The target was a glyoxalase/bleomycin resistance protein/dioxygenase superfamily protein from Pseudomonadota: MSSQSNTPARPFSLMGLDHIVLRTPDPATLIGFYVEVLGAIVEREIPKFQLTQLRAGRSLIDVIGVDAPLAAENERNVDHFCLRIDPWDEAAIATYLRPYGLLVEESGIRYGAEGNGPSIYIKDPEGNVVELKGPPTD

The starting design was an 88-residue minibinder: NPNSIASKLLAAREKAYNELLEKYKGSAKKQRIVRETYAKHDKAMKDLAKELADAEEAGSPEAEHLAKGFRFQLFVQVRKLAYYLKTQ

Computed backbone of the complex, before any changes:
């Protein structure tokens, strides 16, 4: 019997990543990157918490203003996060990003929540690594 | 052409960095950091401005996008530098 009748069943299921929260001493710069360069949409602002919530498809990117400097990049636990984009046109993406001074390396095929698809990595103004990933190719 | 978007953006770049130099005229160390940051980005920013000037002259629809890129890069450079200097 593979069932564990004496172990209580988990009363919930994971439905996905709902949002992430980024801290910055300079919210205007970080919000500007996600909104003006990547096309996220300001959905909600709560000034008393220095919070701005950015819509990125089915998820939110939250930006919280802080007074203290952030930890160095090598002290951060998060390696990167990924924004699914559509459509994927590698040459058009590279041409679009270049005037913003973003380093665009050759794409790779990488596995994500929808399977294999093309992707590239960029950095936001806080130095967070952001993957931009196209639709699945398999 | 001194009235082109490219010329105005180059002037805005000079103005923004000169304001930081003036703000920190009491600190040789901080002024050196400002000048080093300016120099670090100078070729890329001037190359972008030239590309914008060429696009303007050609009437290319890409001129607006190039200008947005220049404005964004300058904005990030100046804001990050200002925050860094404030914490030194």
């Amino acid at each position: 019997m593979s069932s564990q009748s004496n172990t209580p069943a988990r009363p919930f299921s994971l439905m996905g990543l709902d949002h992430i929260v980024l801290r910055t001493p300079d919210p205007a710069t970080l919000i500007g990157f996600y909104v003006e360069v990547l096309g996220a949409i300001v959905e909600r602002e709560i000034p008393k918490f220095q919070l701005t919530q950015l819509r990125a498809g089915r998820s939110l990117i939250d930006v919280i203003g802080v007074d203290a400097p952030l930890a160095a990049e090598n002290e951060r636990n998060v390696d990167h996060f990924c924004l699914r984009i559509d459509p994927w046109d590698e040459a058009a993406i590279a041409t679009y990003l270049r005037p913003y001074g973003l380093l665009v390396e050759e794409s790779g095929i990488r596995y994500g929540a929808e399977g294999n698809g093309p992707s590239i990595y960029i950095k936001d103004p806080e130095g967070n690594v952001v993957e931009l990933k196209g639709p699945p190719t398999d | 052409n001194p009235n082109s978007i490219a010329s105005k953006l180059l002037a805005a770049r000079e103005k923004a960095y000169n304001e930081l130099l003036e703000k920190y005229k009491g600190s040789a160390k901080k002024q050196r950091i400002v000048r080093e940051t300016y120099a670090k980005h100078d070729k890329a920013m001037k190359d972008l401005a030239k590309e914008l000037a060429d696009a303007e002259e050609a009437g290319s629809p890409e001129a607006e996008h190039l200008a947005k890129g220049f404005r964004f890069q300058l904005f990030v450079q100046v804001r990050k530098l200002a925050y860094y200097l404030k914490t030194q």

The site included two helical stretches of the target, one bearing T29, F33 and V37 and the other Y96, R98, P99 and Y100, along with loops around D26 and P125. The binder met it mainly with helix 3. From helix 2, binder L48 lay against target P99, and binder E51 formed a salt bridge with target R98.

All structures and binding outcomes here were predicted by computation, and none was measured. Each mutant was made from the best binder so far, the incumbent, and compared with it.

## Mutant 1: L48M and Q73Y

Together, L48M and Q73Y were predicted to diminish binding sharply. L48 had rested on target P99, while Q73 in helix 3 had hydrogen-bonded to that proline's backbone and touched target Y100 and G101. The mutant could not be placed reliably, so its contacts were unknown. A bulky tyrosine might have been unable to reproduce the glutamine's bond, but the two edits were not separated.

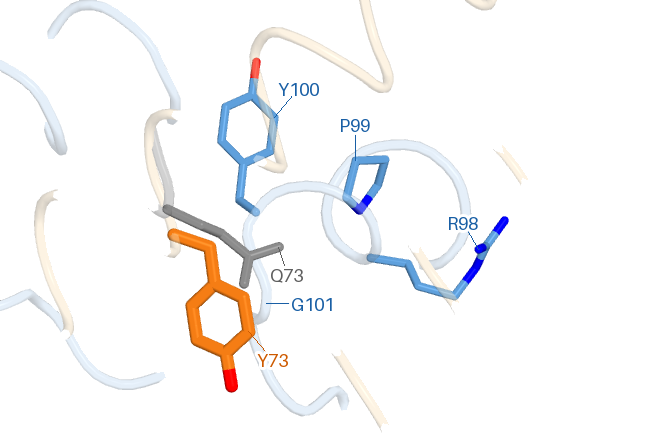
Binder edit Q73Y, with the old side chain in gray, the new one in orange, and target R98, P99, Y100 and G101 in blue. Each close-up shows one of several predicted models, with close polar atoms joined by dashes; only those that persist from model to model count as bonds in the text.

## Mutant 2: H65I and K80W

The mutant carrying H65I and K80W, both in helix 3, was predicted to bind far more weakly. H65 had hydrogen-bonded to the backbone of target Y96 and nestled against Y96, P99 and Y100, while binder K80 had bonded to the backbone of target P125. No trustworthy arrangement of the complex emerged. Losing the polar groups or adding tryptophan's bulk could each have contributed.

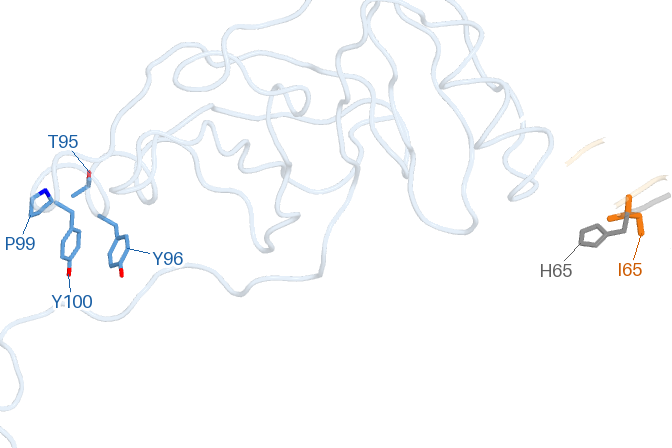
Binder edit H65I beside target T95, Y96, P99 and Y100.

## Mutant 3: G69I

On its own, G69I was expected to reduce affinity greatly. This helix 3 glycine had only grazed target P99 and Y100, and with isoleucine the binder found no convincing position. Probably the lack of a side chain had let the helix approach closely, leaving no room for a branched one.

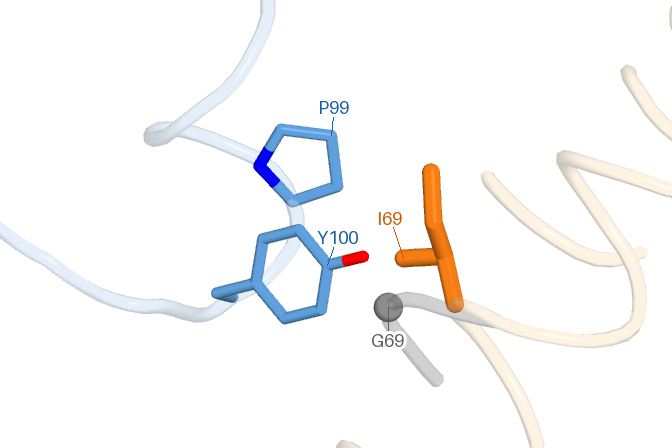
Binder edit G69I facing target P99 and Y100.

## Mutant 4: L48I and R79K

Pairing L48I with R79K was predicted to diminish binding. Isoleucine kept the contact with target P99, but where R79 in helix 3 had formed a salt bridge with target D26, lysine only brushed D26 and T29. This suggested that arginine's reach and broad guanidinium group mattered beyond its charge, although L48I may have shared the cost.

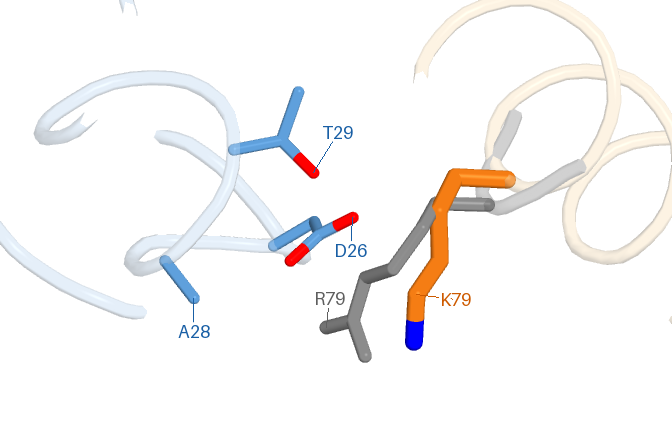
Binder edit R79K near target D26, A28 and T29.

## Mutant 5: E62A

E62A was expected to leave affinity essentially unchanged, and it was not kept. Neither glutamate nor alanine made a lasting contact with the target from this part of helix 3, which likely explained the tolerance.

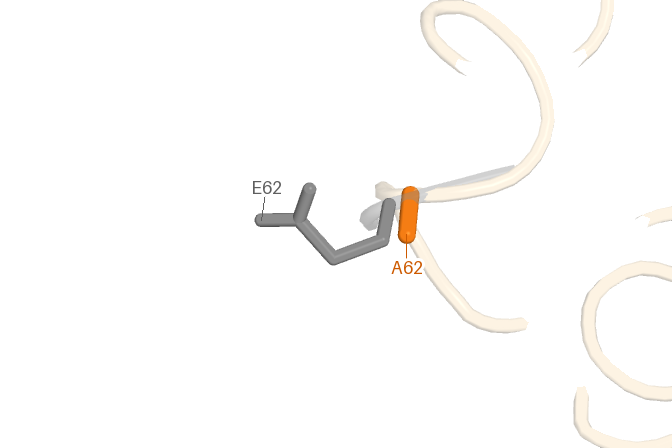
Binder edit E62A, with no target residue near enough to be drawn.

## Mutant 6: R79I and K80L

With R79I and K80L, the binder was predicted to bind much more weakly. The old side chains had supplied the salt bridge to target D26 and the hydrogen bond to the backbone of target P125. Their hydrocarbon replacements could offer neither, and no dependable model of the complex resulted. This pair alone could not show which loss mattered more.

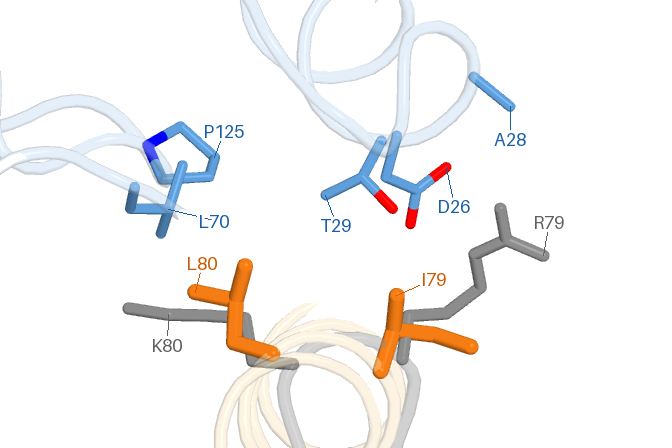
Binder edits R79I and K80L with target residues including D26, T29 and P125.

## Mutant 7: L48F and L66V

Combining L48F and L66V was expected to reduce affinity. Both leucines, one from helix 2 and one from helix 3, had leaned on target P99. Phenylalanine kept that contact and also reached target R98, whereas the shorter valine scarcely met the proline. The added contact apparently did not make up for the looser packing, though the ring itself may also have fitted poorly.

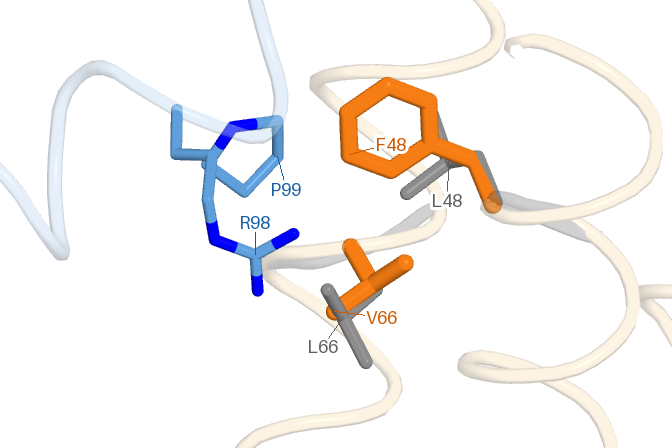
Binder edits L48F and L66V around target R98 and P99.

## Mutant 8: F72Y and Y83N

F72Y and Y83N, both in helix 3, were predicted to boost binding, and this mutant became the incumbent. Y72 sat against target F33, V37 and Y100, just as phenylalanine had, so this largely hydrophobic patch still received an aromatic ring. Binder position 83 traded packing against target P25 for a hydrogen bond to target D26. Either edit, or both, could have produced the gain.

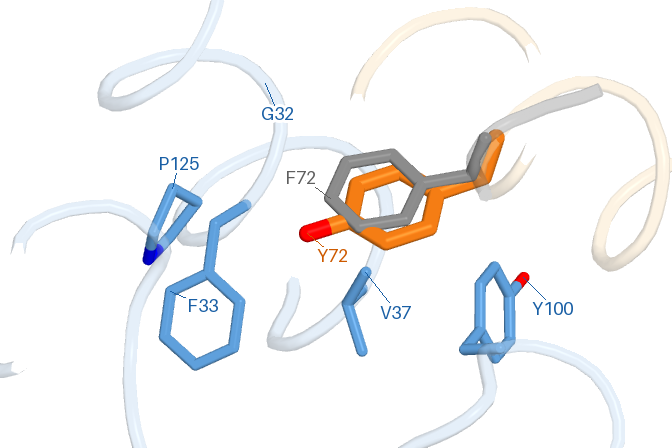
Binder edit F72Y among target G32, F33, V37, Y100 and P125.

## Mutant 9: Y72F

The reversion Y72F, with N83 left in place, was predicted to diminish binding. The ring still met target F33, V37 and Y100, but binder N83 lost its bond to target D26. The tyrosine hydroxyl therefore mattered in this background, though the ring's own contacts did not explain why. It may have subtly altered how the helix sat.

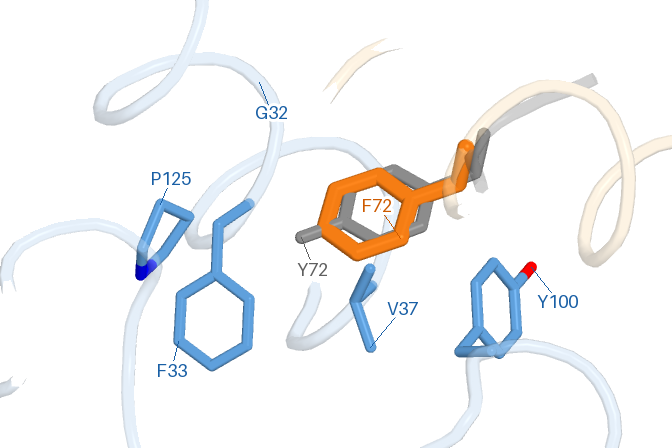
Binder edit Y72F among target G32, F33, V37, Y100 and P125.

## Mutant 10: Q73N

Q73N was expected to reduce affinity by a wide margin. Asparagine retained the hydrogen bond to the backbone of target P99 and the contact with Y100, but no longer packed against G101. Binder F75 also lost a contact that the incumbent made with target A28. One reading was that holding the same bond with a shorter side chain pulled the helix out of position.

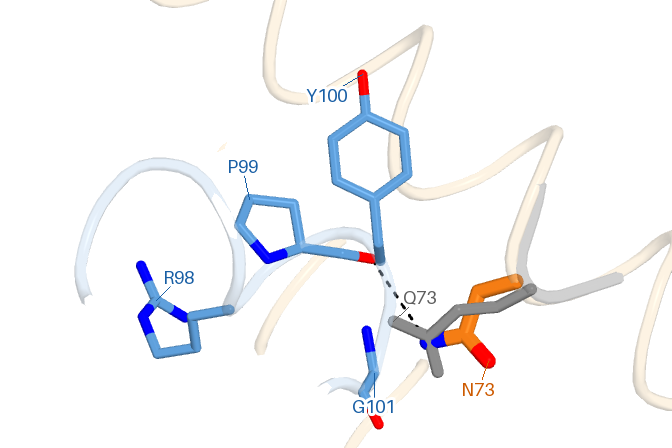
Binder edit Q73N next to target R98, P99, Y100 and G101.

## Mutant 11: Q73R

The Q73R mutant was predicted to bind more weakly. Arginine preserved the packing against target Y100 and G101 but gave up the bond to the P99 backbone. Since asparagine had kept that bond and fared worse, the fit against the target seemed to matter as well. Of the residues tried, only glutamine provided both.

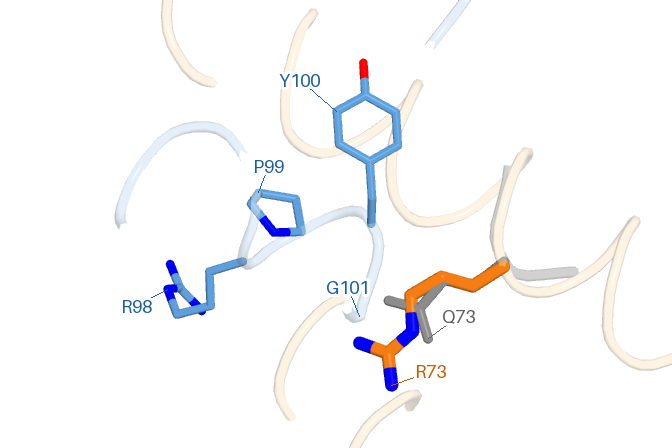
Binder edit Q73R next to target R98, P99, Y100 and G101.

## Mutant 12: Y72F and V76L

Y72F combined with V76L was predicted to diminish binding. The ring at 72 exchanged target V37 for P125, and position 76, one helical turn along, moved from target T29 to P125. Binder F75 lost target A28, and the hydrogen bonds from binder K80 and N83 disappeared. The larger leucine may have displaced the helix, but Y72F had been unfavorable alone, so the effect of V76L stayed uncertain.

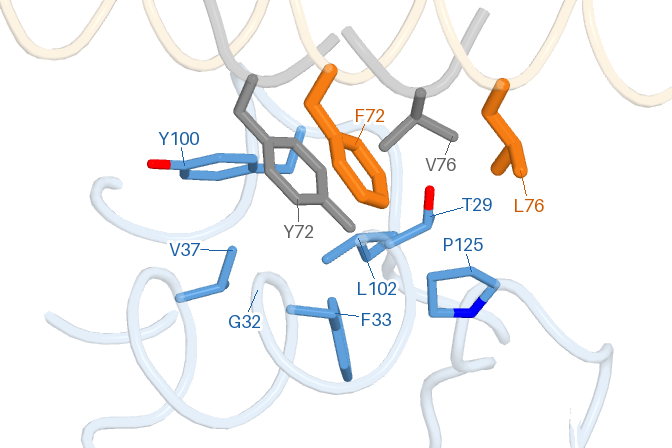
Binder edits Y72F and V76L with target residues including T29, F33, V37, Y100 and P125.

## Mutant 13: K80L

Predicted binding stayed about level with K80L, which was not carried forward. Leucine dropped the hydrogen bond to the backbone of target P125 and made only glancing contact there. That bond thus looked dispensable, which pointed to R79I as the likelier problem in mutant 6, although the backgrounds differed.

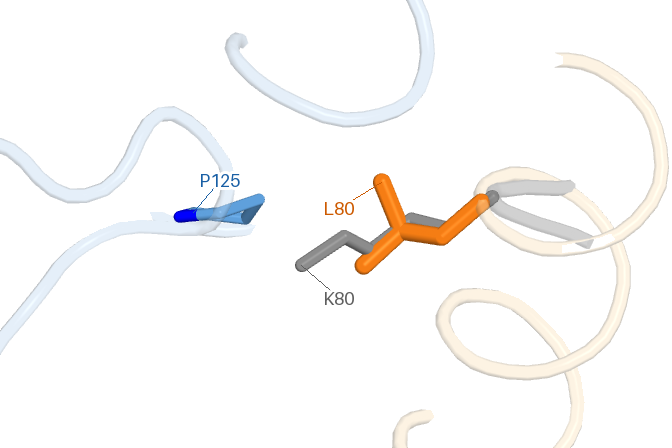
Binder edit K80L beside target P125.

## Mutant 14: N83R

N83R was expected to enhance affinity, making this mutant the new incumbent. In place of asparagine's hydrogen bond to target D26, arginine lay against target P25 and formed a salt bridge with target E126. Its long aliphatic stem and charged tip plausibly suited a proline with an acidic residue nearby. Binder K80 lost its bond to target P125, again suggesting that this contact was optional.

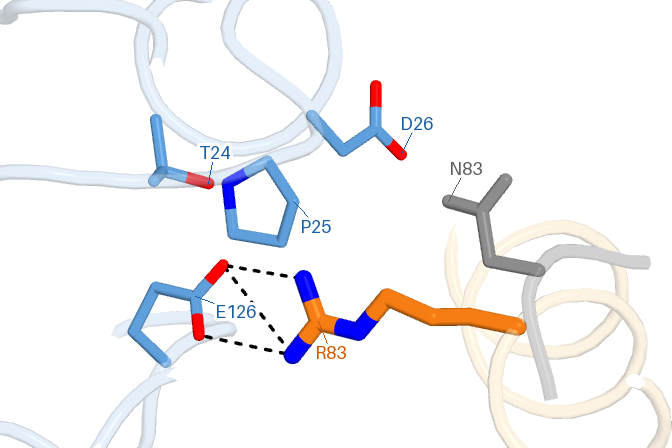
Binder edit N83R with target T24, P25, D26 and E126.

## Mutant 15: Q73A and R79H

A binder with Q73A and R79H was predicted to bind far more weakly. Alanine lost glutamine's backbone bond and hardly reached target P99 and Y100. Histidine replaced the salt bridge with hydrogen bonds to target D26 and T29, and binder H65 slipped off target P99. A mostly neutral histidine was probably a poorer partner for aspartate, but the cost could not be divided between the edits.

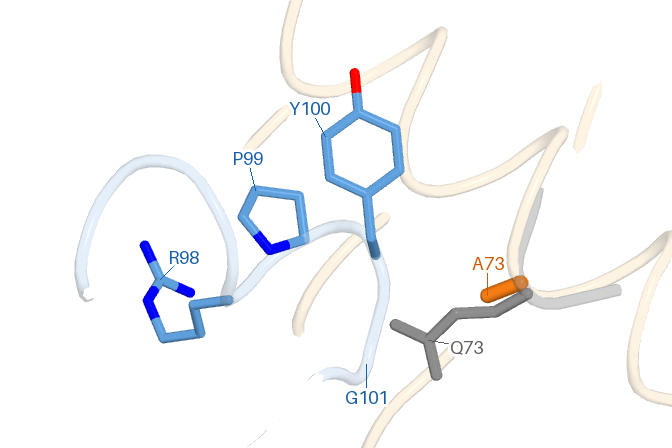
Binder edit Q73A near target R98, P99, Y100 and G101.

## Mutant 16: L66Y

L66Y made no appreciable difference to expected affinity, so the incumbent stayed. Tyrosine rested on target P99 as leucine had, suggesting that this position had room for a larger side chain but gained nothing from it.

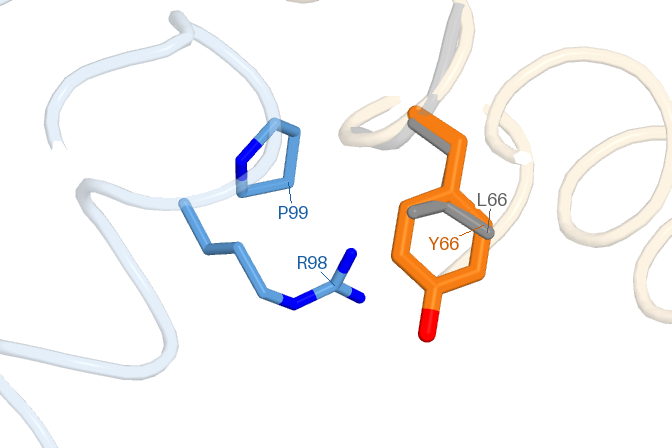
Binder edit L66Y beside target R98 and P99.

## The best design and what the predictions favored

The best design overall was mutant 14: NPNSIASKLLAAREKAYNELLEKYKGSAKKQRIVRETYAKHDKAMKDLAKELADAEEAGSPEAEHLAKGFRYQLFVQVRKLARYLKTQ

It differed from the start by F72Y and Y83R and was predicted to bind far more tightly, with a confidently modelled interface.

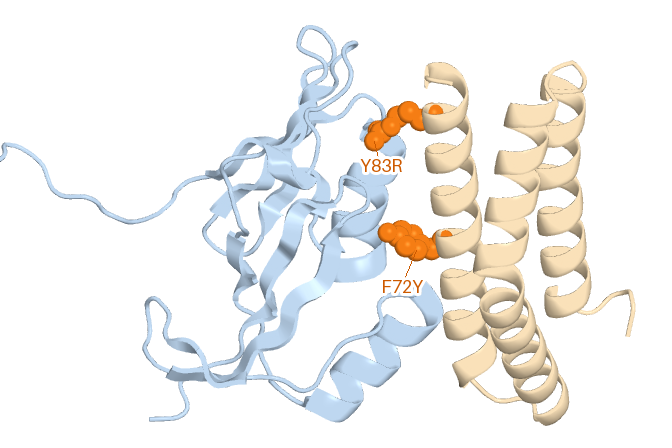
The whole final complex, with the target in pale blue, the binder in pale orange and the side chains that differ from the start as orange spheres.

The predictions favored a helix lying close against target P99 and Y100, with glycine at binder position 69, flanked by H65 and Q73 hydrogen-bonding to the target's backbone. Binder L48 and a sizeable side chain at 66, leucine or tyrosine, covered target P99, while binder E51 paired with target R98. Tyrosine was preferred at binder position 72, against target F33, V37 and Y100, and binder F75 covered target A28 and T29. E51 and F75 were never edited, so their importance was untested. Arginines at binder positions 79 and 83 suited the acidic target residues D26 and E126.

Binder positions 62 and 80 tolerated alanine and leucine, respectively. The predictions argued most directly against bulk at 69, replacing Q73 and removing the hydroxyl at 72. Replacing H65 or R79, or changing L48 while shortening L66, also looked worth avoiding, though that evidence came only from paired edits.